# Learning a dehydratase surface one swap at a time

The target is a dehydratase from Planctomycetota, a member of a broad class of enzymes that remove water from their substrates. The sequence used here may be only one domain of the full protein.

Target sequence: MTGPLHFEDLNVGDRWVSLGRTITETDIVNFAGMTGDFDPLHVDHEYAKQTPFGKPIAHGLLGLSLVAGLASQNPCIRTIAFLRIDGWEFHKPIYVGDTVYAETEVTAKEARGNRSGKVTWRRRLVDAAGHVLQSGTFETLVAVARAARKPADPVQSAEAAAYPAASTPMADRRIA

The binder is a minibinder of 64 residues, built mainly from two helices with loops around them.

Starting binder sequence: MLTEQEKKQLEFDKELQKFYEEFKEKYGDKIVPDLTDEQYESFEKRLQKMKELAYKLGVPNPFF

Modelled complex:
Amino acid sequence: MTGPLHFEDLNVGDRWVSLGRTITETDIVNFAGMTGDFDPLHVDHEYAKQTPFGKPIAHGLLGLSLVAGLASQNPCIRTIAFLRIDGWEFHKPIYVGDTVYAETEVTAKEARGNRSGKVTWRRRLVDAAGHVLQSGTFETLVAVARAARKPADPVQSAEAAAYPAASTPMADRRIA
Amino acid sequence: MLTEQEKKQLEFDKELQKFYEEFKEKYGDKIVPDLTDEQYESFEKRLQKMKELAYKLGVPNPFF
Repeated sequence: MTGPLHFEDLNVGDRWVSLGRTITETDIVNFAGMTGDFDPLHVDHEYAKQTPFGKPIAHGLLGLSLVAGLASQNPCIRTIAFLRIDGWEFHKPIYVGDTVYAETEVTAKEARGNRSGKVTWRRRLVDAAGHVLQSGTFETLVAVARAARKPADPVQSAEAAAYPAASTPMADRRIA
Repeated sequence: MLTEQEKKQLEFDKELQKFYEEFKEKYGDKIVPDLTDEQYESFEKRLQKMKELAYKLGVPNPFF
């Protein structure tokens, strides 16, 4: 397997889609137990059938948690810190039996010295039909690879820049 | 006597029950997965208003 991507390996516009995860009633009950959120909309079938949802729905935060988890394995990133979630929106409910995927796109990067950089990710939770269930922004601190931190001769830096950020290596499993 | 938080929760619960009753009146036995895209857009706008009301009142949002 290819090793984790570092800050300099990322380009604005790079995209990935995770493997799928089918939501089970066990997932919902476990999340309720972990968080203490036993609202009947999530765990009471008799209550839920009287609501517009008709049956229990997953917690919105379960969906957000799955985005973070699913996105952590594709792509595999050398993440130092999870800094921020911003503008997160909950568009559609998640039902037992739904298969969901995390979509990830690099929207900005900002160097933070020679050891790390801040990366801004647009992320979405989507279902098998392509409906956007949730969306928003993540920010993380990503490590710079050790070899890339060496002070570079301007000529050598120009040679490295001959591989422009617009290139999309097929072997990296990035999805455009 | 009710606390301020309990008064806010009661206000939200009344509006939530009304929201559920209006949905059943409008769509009968349908549930959210049965809605057309146009019907879902209308429902989503009403749902967002309920989420905003929970926020405004400082009560838990049950749709999380």

Every structure and every outcome below was computed, not measured at the bench, so whether any of these designs really binds is unknown.

In the starting model, the binder sits over a target loop running from Thr51 to Gly54. From its first helix, Tyr20 hydrogen-bonds to the target's Tyr47 and rests against Thr51 and Pro52, while Phe23 also covers Pro52. In the loop between the helices, Ile31 touches Phe53 and Gly54, Val32 pairs backbone to backbone with Pro52, and Pro33 lies against Tyr95. The second helix brings Phe43 and Leu47 to Phe53, and the side chains of Tyr40 and Lys51 hydrogen-bond to the backbones of His91 and Phe90. At the tail, Phe63 contacts Leu41 and Phe53, and Phe64 holds His42 and Gly60 through its backbone while its ring meets Leu61 and Phe90.

Each step below tries one or more swaps on the best design so far, which is replaced only by a variant predicted to be better.

## Pro33Asp

The first swap was Pro33Asp, in the loop between the helices. Should it be adopted, the target is predicted to be held more weakly, so the starting design stayed in place. Pro33 had been resting against the target's Tyr95. With aspartate there, the model did not settle on a reliable placement, so no new contacts can be read. A likely reason is that a charged side chain is a poor replacement for a nonpolar one facing an aromatic ring.

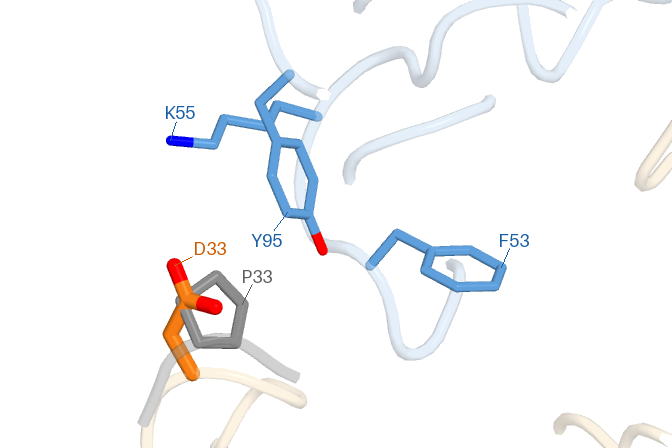
Close-up of Pro33Asp near the target's Phe53, Lys55 and Tyr95, with the old side chain in gray, the new one in orange and the target's residues in blue. Each close-up shows one of several predicted models, with close polar atoms joined by dashes; only those that persist from model to model count as bonds in the text.

## Phe23Trp

Next came Phe23Trp, in the first helix. The interface with the target after this swap is predicted to be less stable, and the best design so far did not change. Phe23 had covered the target's Pro52. The tryptophan variant had no placement the model could be sure of, so its contacts explain nothing directly. Perhaps the larger double ring does not fit where phenylalanine did.

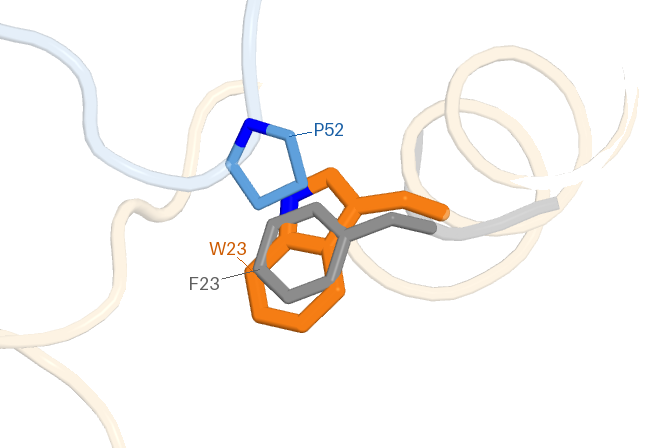
Close-up of Phe23Trp beside the target's Pro52.

## Phe63Trp

This step made the same kind of change near the end of the chain: Phe63Trp. The tryptophan form of the binder is predicted to grip the target just as tightly, and without a gain the best design so far was kept. Trp63 still covered the target's Leu41 and Phe53, as Phe63 had. Elsewhere, Tyr20 lost its hydrogen bond to Tyr47 and Leu47 lost its contact with Phe53. One large aromatic seems able to stand in for the other here.

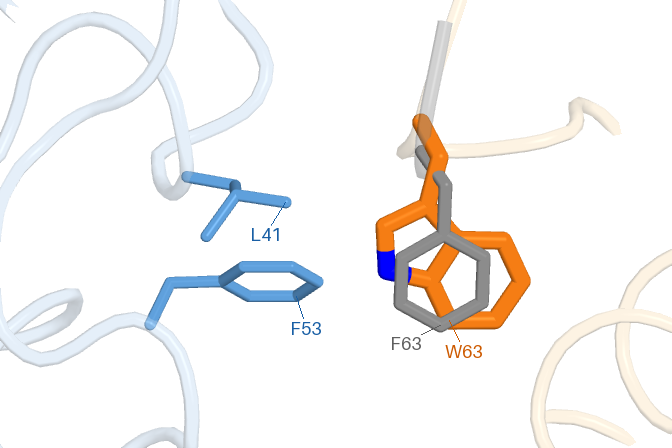
Close-up of Phe63Trp with the target's Leu41 and Phe53.

## Glu44Lys

Glu44Lys reversed a charge on the second helix. Affinity for the target, relative to the best design so far, is predicted to increase, so this variant was carried forward. The contacts do not explain why: both Glu44 and Lys44 only grazed the target's His91 in these models. What certainly changed is the charge, from negative to positive, and that may suit this edge of the target better.

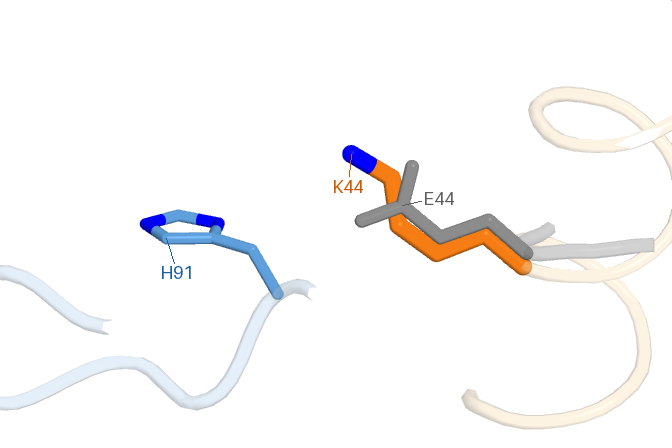
Close-up of Glu44Lys near the target's His91.

## Lys51Trp

With Lys44 in place, the next swap was Lys51Trp, further along the second helix. The variant behaved in the predictions as a compromised binder, and the best design so far stood. Lys51 had no lasting contact with the target in the model it was compared against, and Trp51 did little more than brush Phe90. Tyr20 gained a contact with Tyr47, but that did not rescue the result. A plausible reading is that a bulky, mostly nonpolar side chain costs something when it finds so little to cover.

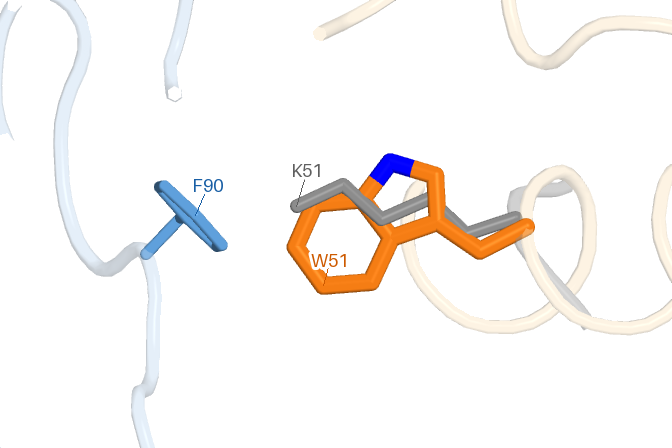
Close-up of Lys51Trp near the target's Phe90.

## Tyr20Ala

Tyr20Ala cut a large side chain in the first helix down to a single methyl group. Should it be adopted, the target is expected to be held more weakly, and the swap was not kept. Tyr20 had hydrogen-bonded to the target's Tyr47 and lain against Thr51 and Pro52. Ala20 made only a passing contact with Gln50. Alanine has neither the ring nor the hydroxyl, which probably accounts for the loss.

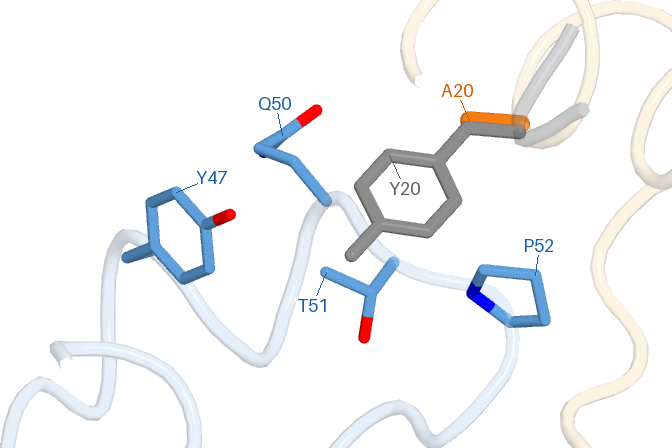
Close-up of Tyr20Ala with the target's Tyr47, Gln50, Thr51 and Pro52.

## Gln17Glu, Ile31Thr and Phe64Asp

Three swaps arrived together: Gln17Glu in the first helix, Ile31Thr in the loop between the helices, and Phe64Asp at the last residue. The interface with the target after this set is predicted to be more stable, and all three were carried forward.

Residue 17 had no steady contact with the target before or after. Thr31 kept the contacts Ile31 had made with Phe53 and Gly54. Asp64 kept the backbone pairing with Gly60, added one with Leu61, and still touched Phe90. Next to it, the backbone of Pro62 gained a hydrogen bond to His42. The tail may therefore have contributed, but the swaps were never separated, so none can take the credit alone.

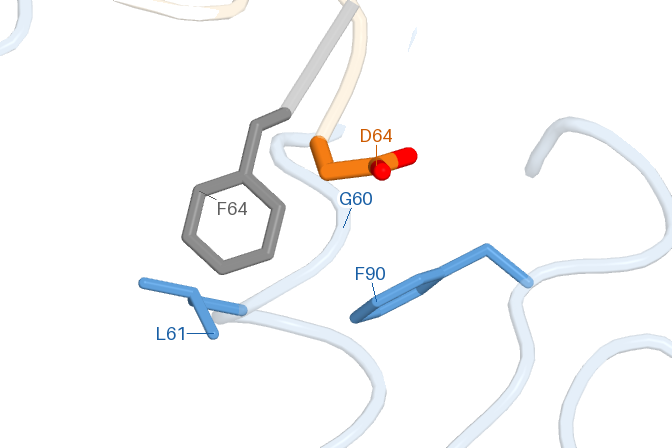
Close-up of Phe64Asp with the target's Gly60, Leu61 and Phe90.

## Phe23Asp

Back in the first helix, Phe23Asp placed a negative charge over the target's Pro52. The aspartate form of the binder is predicted to grip the target far less tightly, so Phe23 stayed. Asp23 still touched Pro52, as Phe23 had, so the presence of a contact is not the whole story. Its quality probably matters: a small charged group is a poor partner for a nonpolar proline.

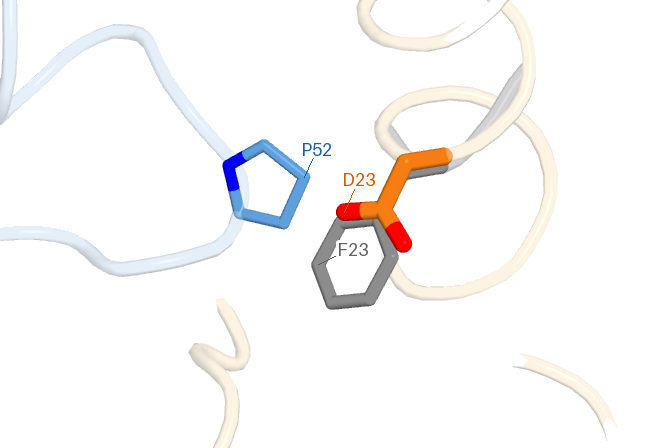
Close-up of Phe23Asp beside the target's Pro52.

## Phe23Ile, Lys44Leu and Phe63Met

This step combined Phe23Ile, Lys44Leu and Phe63Met. Affinity, relative to the best design so far, is predicted to fall by a large margin, and none of the three was kept. Before the change, Phe23 covered Pro52, Lys44 hydrogen-bonded to His91, and Phe63 rested on Leu41 and Phe53. None of the replacements had a dependable placement. Together the swaps removed two aromatic rings and a positive charge, any of which may have mattered, but the blame cannot be divided.

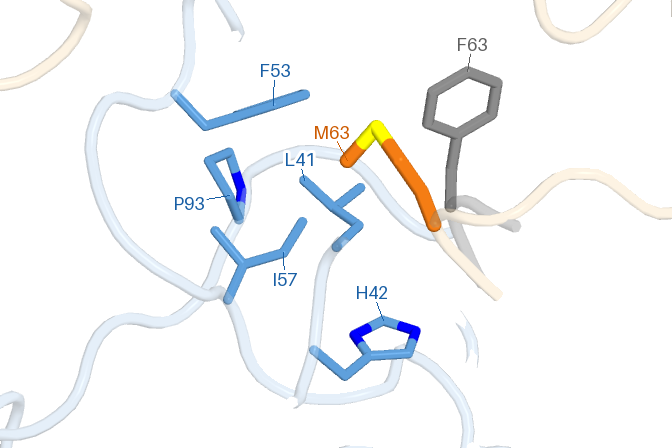
Close-up of Phe63Met with the target's Leu41, His42, Phe53, Ile57 and Pro93.

## Phe23Lys, Tyr40Leu and Lys51Phe

Another trio followed: Phe23Lys, Tyr40Leu and Lys51Phe. The variant behaved in the predictions as a badly compromised binder, and the best design so far was unchanged. Phe23 had covered Pro52. Tyr40 had used its side chain to hydrogen-bond to the backbone of His91 while lying against Lys92, and Lys51 had only skimmed Phe90. The new side chains could not be placed with confidence. Leucine cannot form a side-chain hydrogen bond as Tyr40 did, which may be part of the loss, though the other two swaps could be as well.

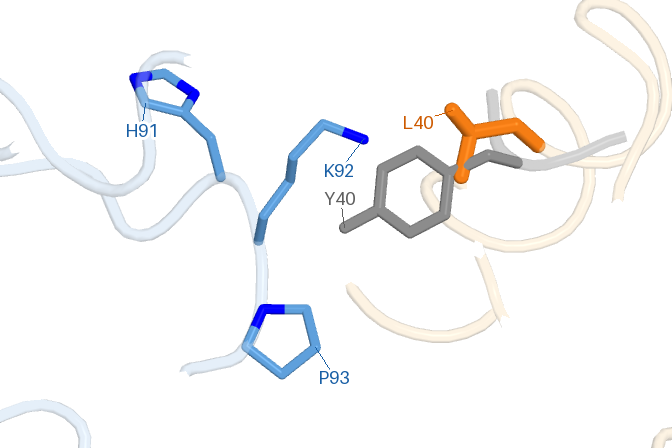
Close-up of Tyr40Leu, laid onto the earlier design's pose, with the target's His91, Lys92 and Pro93.

## Phe23His

Phe23His kept an aromatic ring at position 23 but made it smaller and more polar. Should it be adopted, the target is predicted to be held more weakly, so phenylalanine remained. His23 still lay against the target's Pro52, as Phe23 had. The likely drawback is the added polarity against a nonpolar partner.

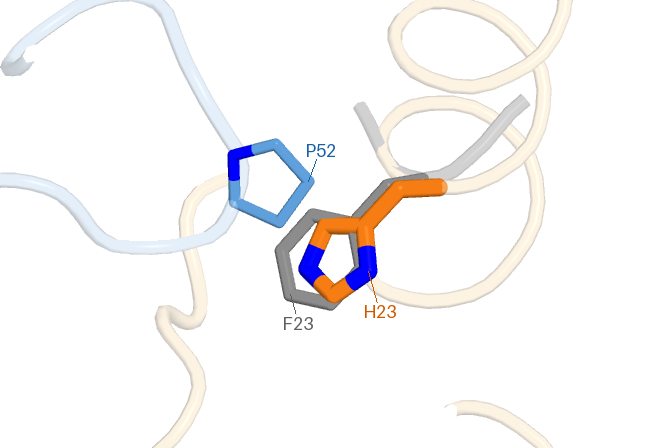
Close-up of Phe23His beside the target's Pro52.

## Phe23Tyr

Phe23Tyr was the most conservative change at this position, adding just a hydroxyl to the ring. The interface with the target after the swap is nonetheless predicted to be less stable, and it was set aside. Tyr23 kept the contact with Pro52, but Leu47, over on the second helix, lost its contact with Phe53. The extra polar group may be poorly accommodated here.

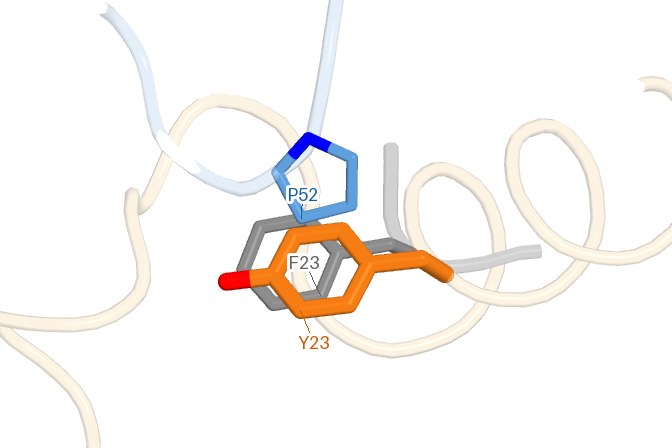
Close-up of Phe23Tyr beside the target's Pro52.

## Tyr20Glu

Tyr20Glu exchanged the first helix's tyrosine for a negatively charged side chain. The glutamate form of the binder is predicted to grip the target far less tightly, and Tyr20 was retained. Tyr20 had rested on Thr51 and Pro52. Glu20 only skimmed those residues and Tyr47. The tail suffered too: Pro62 lost its hydrogen bond to His42, and Asp64 lost its pairing with Leu61 and its contact with Phe90. Replacing an aromatic ring with a charge probably weakened the cover over Pro52.

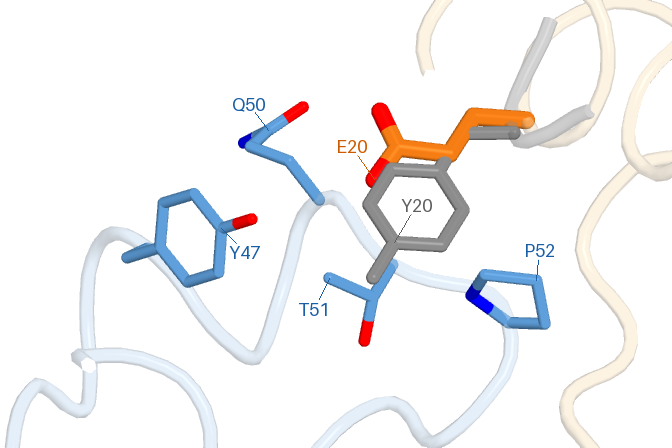
Close-up of Tyr20Glu with the target's Tyr47, Gln50, Thr51 and Pro52.

## Pro33Leu

Pro33Leu returned to the loop position facing Tyr95. Affinity, relative to the best design so far, is predicted to increase, and leucine was carried forward. Leu33 lay against the target's Tyr95 just as Pro33 had, so the list of contacts does not explain the gain. Leucine is nonpolar like proline but has a longer, more flexible side chain, which may cover the tyrosine better.

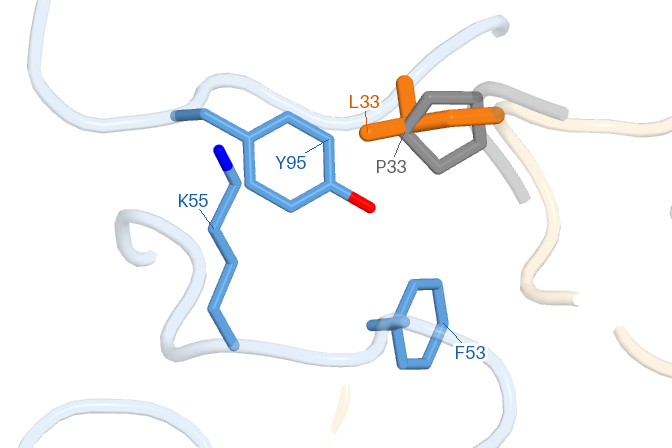
Close-up of Pro33Leu near the target's Phe53, Lys55 and Tyr95.

## Leu33Met, Phe43Tyr and Asp64Asn

Three swaps were made on the new background: Leu33Met, Phe43Tyr and Asp64Asn. The variant behaved in the predictions as a severely compromised binder, so all three were dropped.

Several contacts were actually gained. Met33 touched Pro93 as well as Tyr95, Tyr20 regained its hydrogen bond to Tyr47, and Val32 reached Pro93. Against that, Tyr43 kept Pro52 but lost Phe53, which Phe43 had also covered. Asn64 gave up the pairing with Leu61 and the contact with Phe90, though its backbone now bonded to His42. Thr31 lost Gly54. The losses at Phe53 and Phe90 may have outweighed the gains, but no single swap can be blamed.

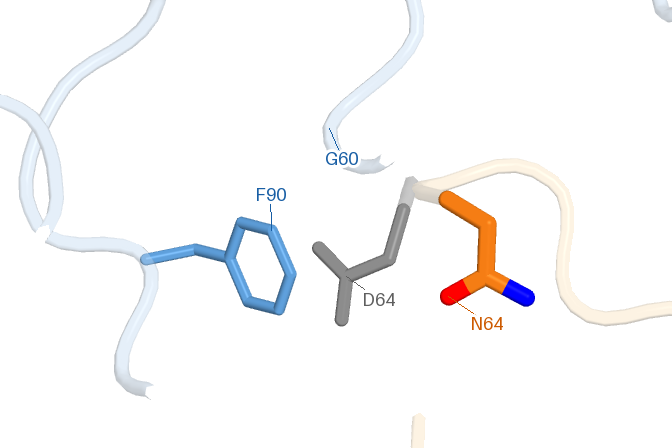
Close-up of Asp64Asn with the target's Gly60 and Phe90.

## Asp64Glu

Asp64Glu kept the negative charge at the last residue and lengthened the side chain. Should it be adopted, the target is predicted to be held more weakly, and aspartate stayed. Glu64 kept both backbone pairings, with Gly60 and Leu61, but lost Asp64's contact with Phe90. Tyr40 gained a contact with His91, without making up the difference. With the charge unchanged, the added length is the likeliest problem.

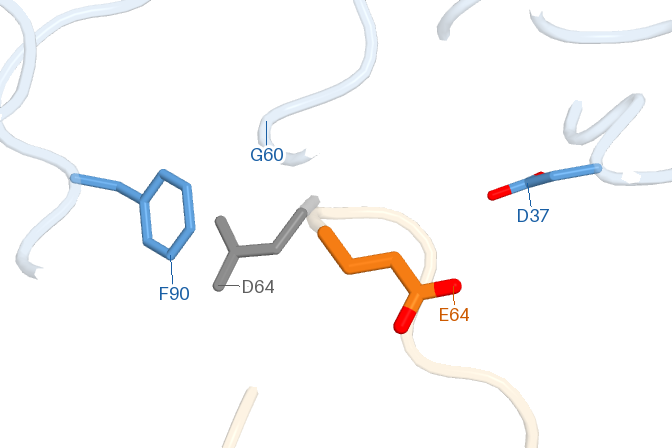
Close-up of Asp64Glu with the target's Asp37, Gly60 and Phe90.

## Tyr20Leu, Lys49Glu and Pro62Val

This step joined Tyr20Leu in the first helix, Lys49Glu in the second and Pro62Val in the tail. The interface with the target after the three swaps is predicted to be much less stable, and the best design so far was left as it was.

Leu20 still covered Pro52 but lost Thr51. Residue 49 had no steady contact either way. Val62 lost the backbone hydrogen bond to His42 and only grazed Asp39 and Leu41. Its neighbors slipped as well: Phe63 came away from Leu41 and Phe53, and Asp64 lost its pairing with Gly60. The disturbed tail fits the poor result, but the swaps were not tested apart.

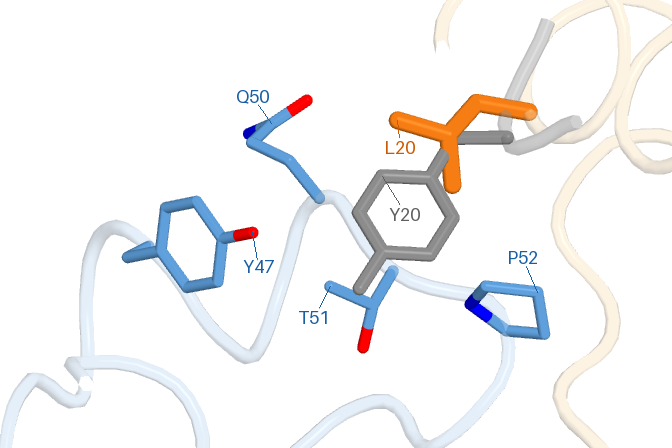
Close-up of Tyr20Leu with the target's Tyr47, Gln50, Thr51 and Pro52.

## The design that came out best

The best design overall is the one that first carried Pro33Leu. It differs from the start by Gln17Glu, Ile31Thr, Pro33Leu, Glu44Lys and Phe64Asp, and it is predicted to bind far better than the starting design.

Final binder sequence: MLTEQEKKQLEFDKELEKFYEEFKEKYGDKTVLDLTDEQYESFKKRLQKMKELAYKLGVPNPFD

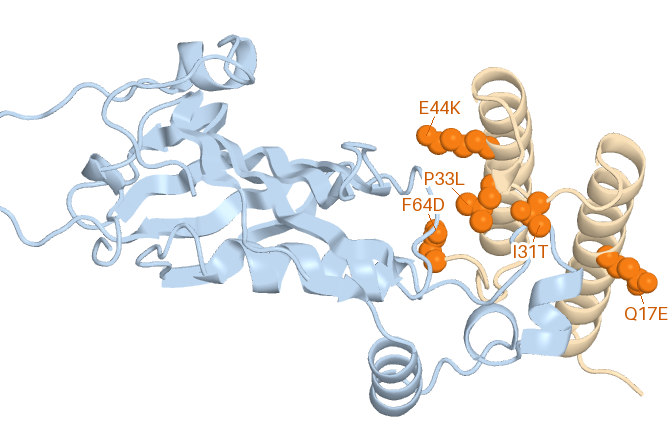
The whole final complex, with the target in pale blue, the binder in pale orange, and the side chains that differ from the start shown as orange spheres.

## What this target wants from a binder

The predictions favor a binder that covers the target's Pro52 and Phe53 with aromatic and nonpolar side chains, then anchors itself at both edges of that patch.

Position 23 is the strictest. Phenylalanine was preferred over tryptophan, tyrosine, histidine and aspartate, each tried alone, so the ring should be neither enlarged nor made more polar. Position 20 favors tyrosine: alanine and glutamate both did worse, with the charge hurting more. At position 63, phenylalanine and tryptophan looked equivalent, so a large aromatic is the safe choice.

Facing Tyr95, position 33 favors a nonpolar side chain, with leucine ahead of proline and aspartate a poor choice. On the second helix, lysine is favored over glutamate at position 44, beside His91, and over tryptophan at position 51. Tyr40 and Phe43 make sensible contacts, but they were changed only alongside other residues, so their importance remains an inference.

The tail works largely through its backbone, which pairs with Gly60 and Leu61 and bonds to His42. Aspartate at position 64 is favored over the longer glutamate, though its advantage over the original phenylalanine was seen only together with Gln17Glu and Ile31Thr. Pro62 is best left alone until a swap there is tested by itself.

What to avoid, above all, is a negative charge facing Pro52 or Tyr95. A surviving contact is also no guarantee: several swaps at position 23 still touched Pro52 and were predicted to bind worse all the same.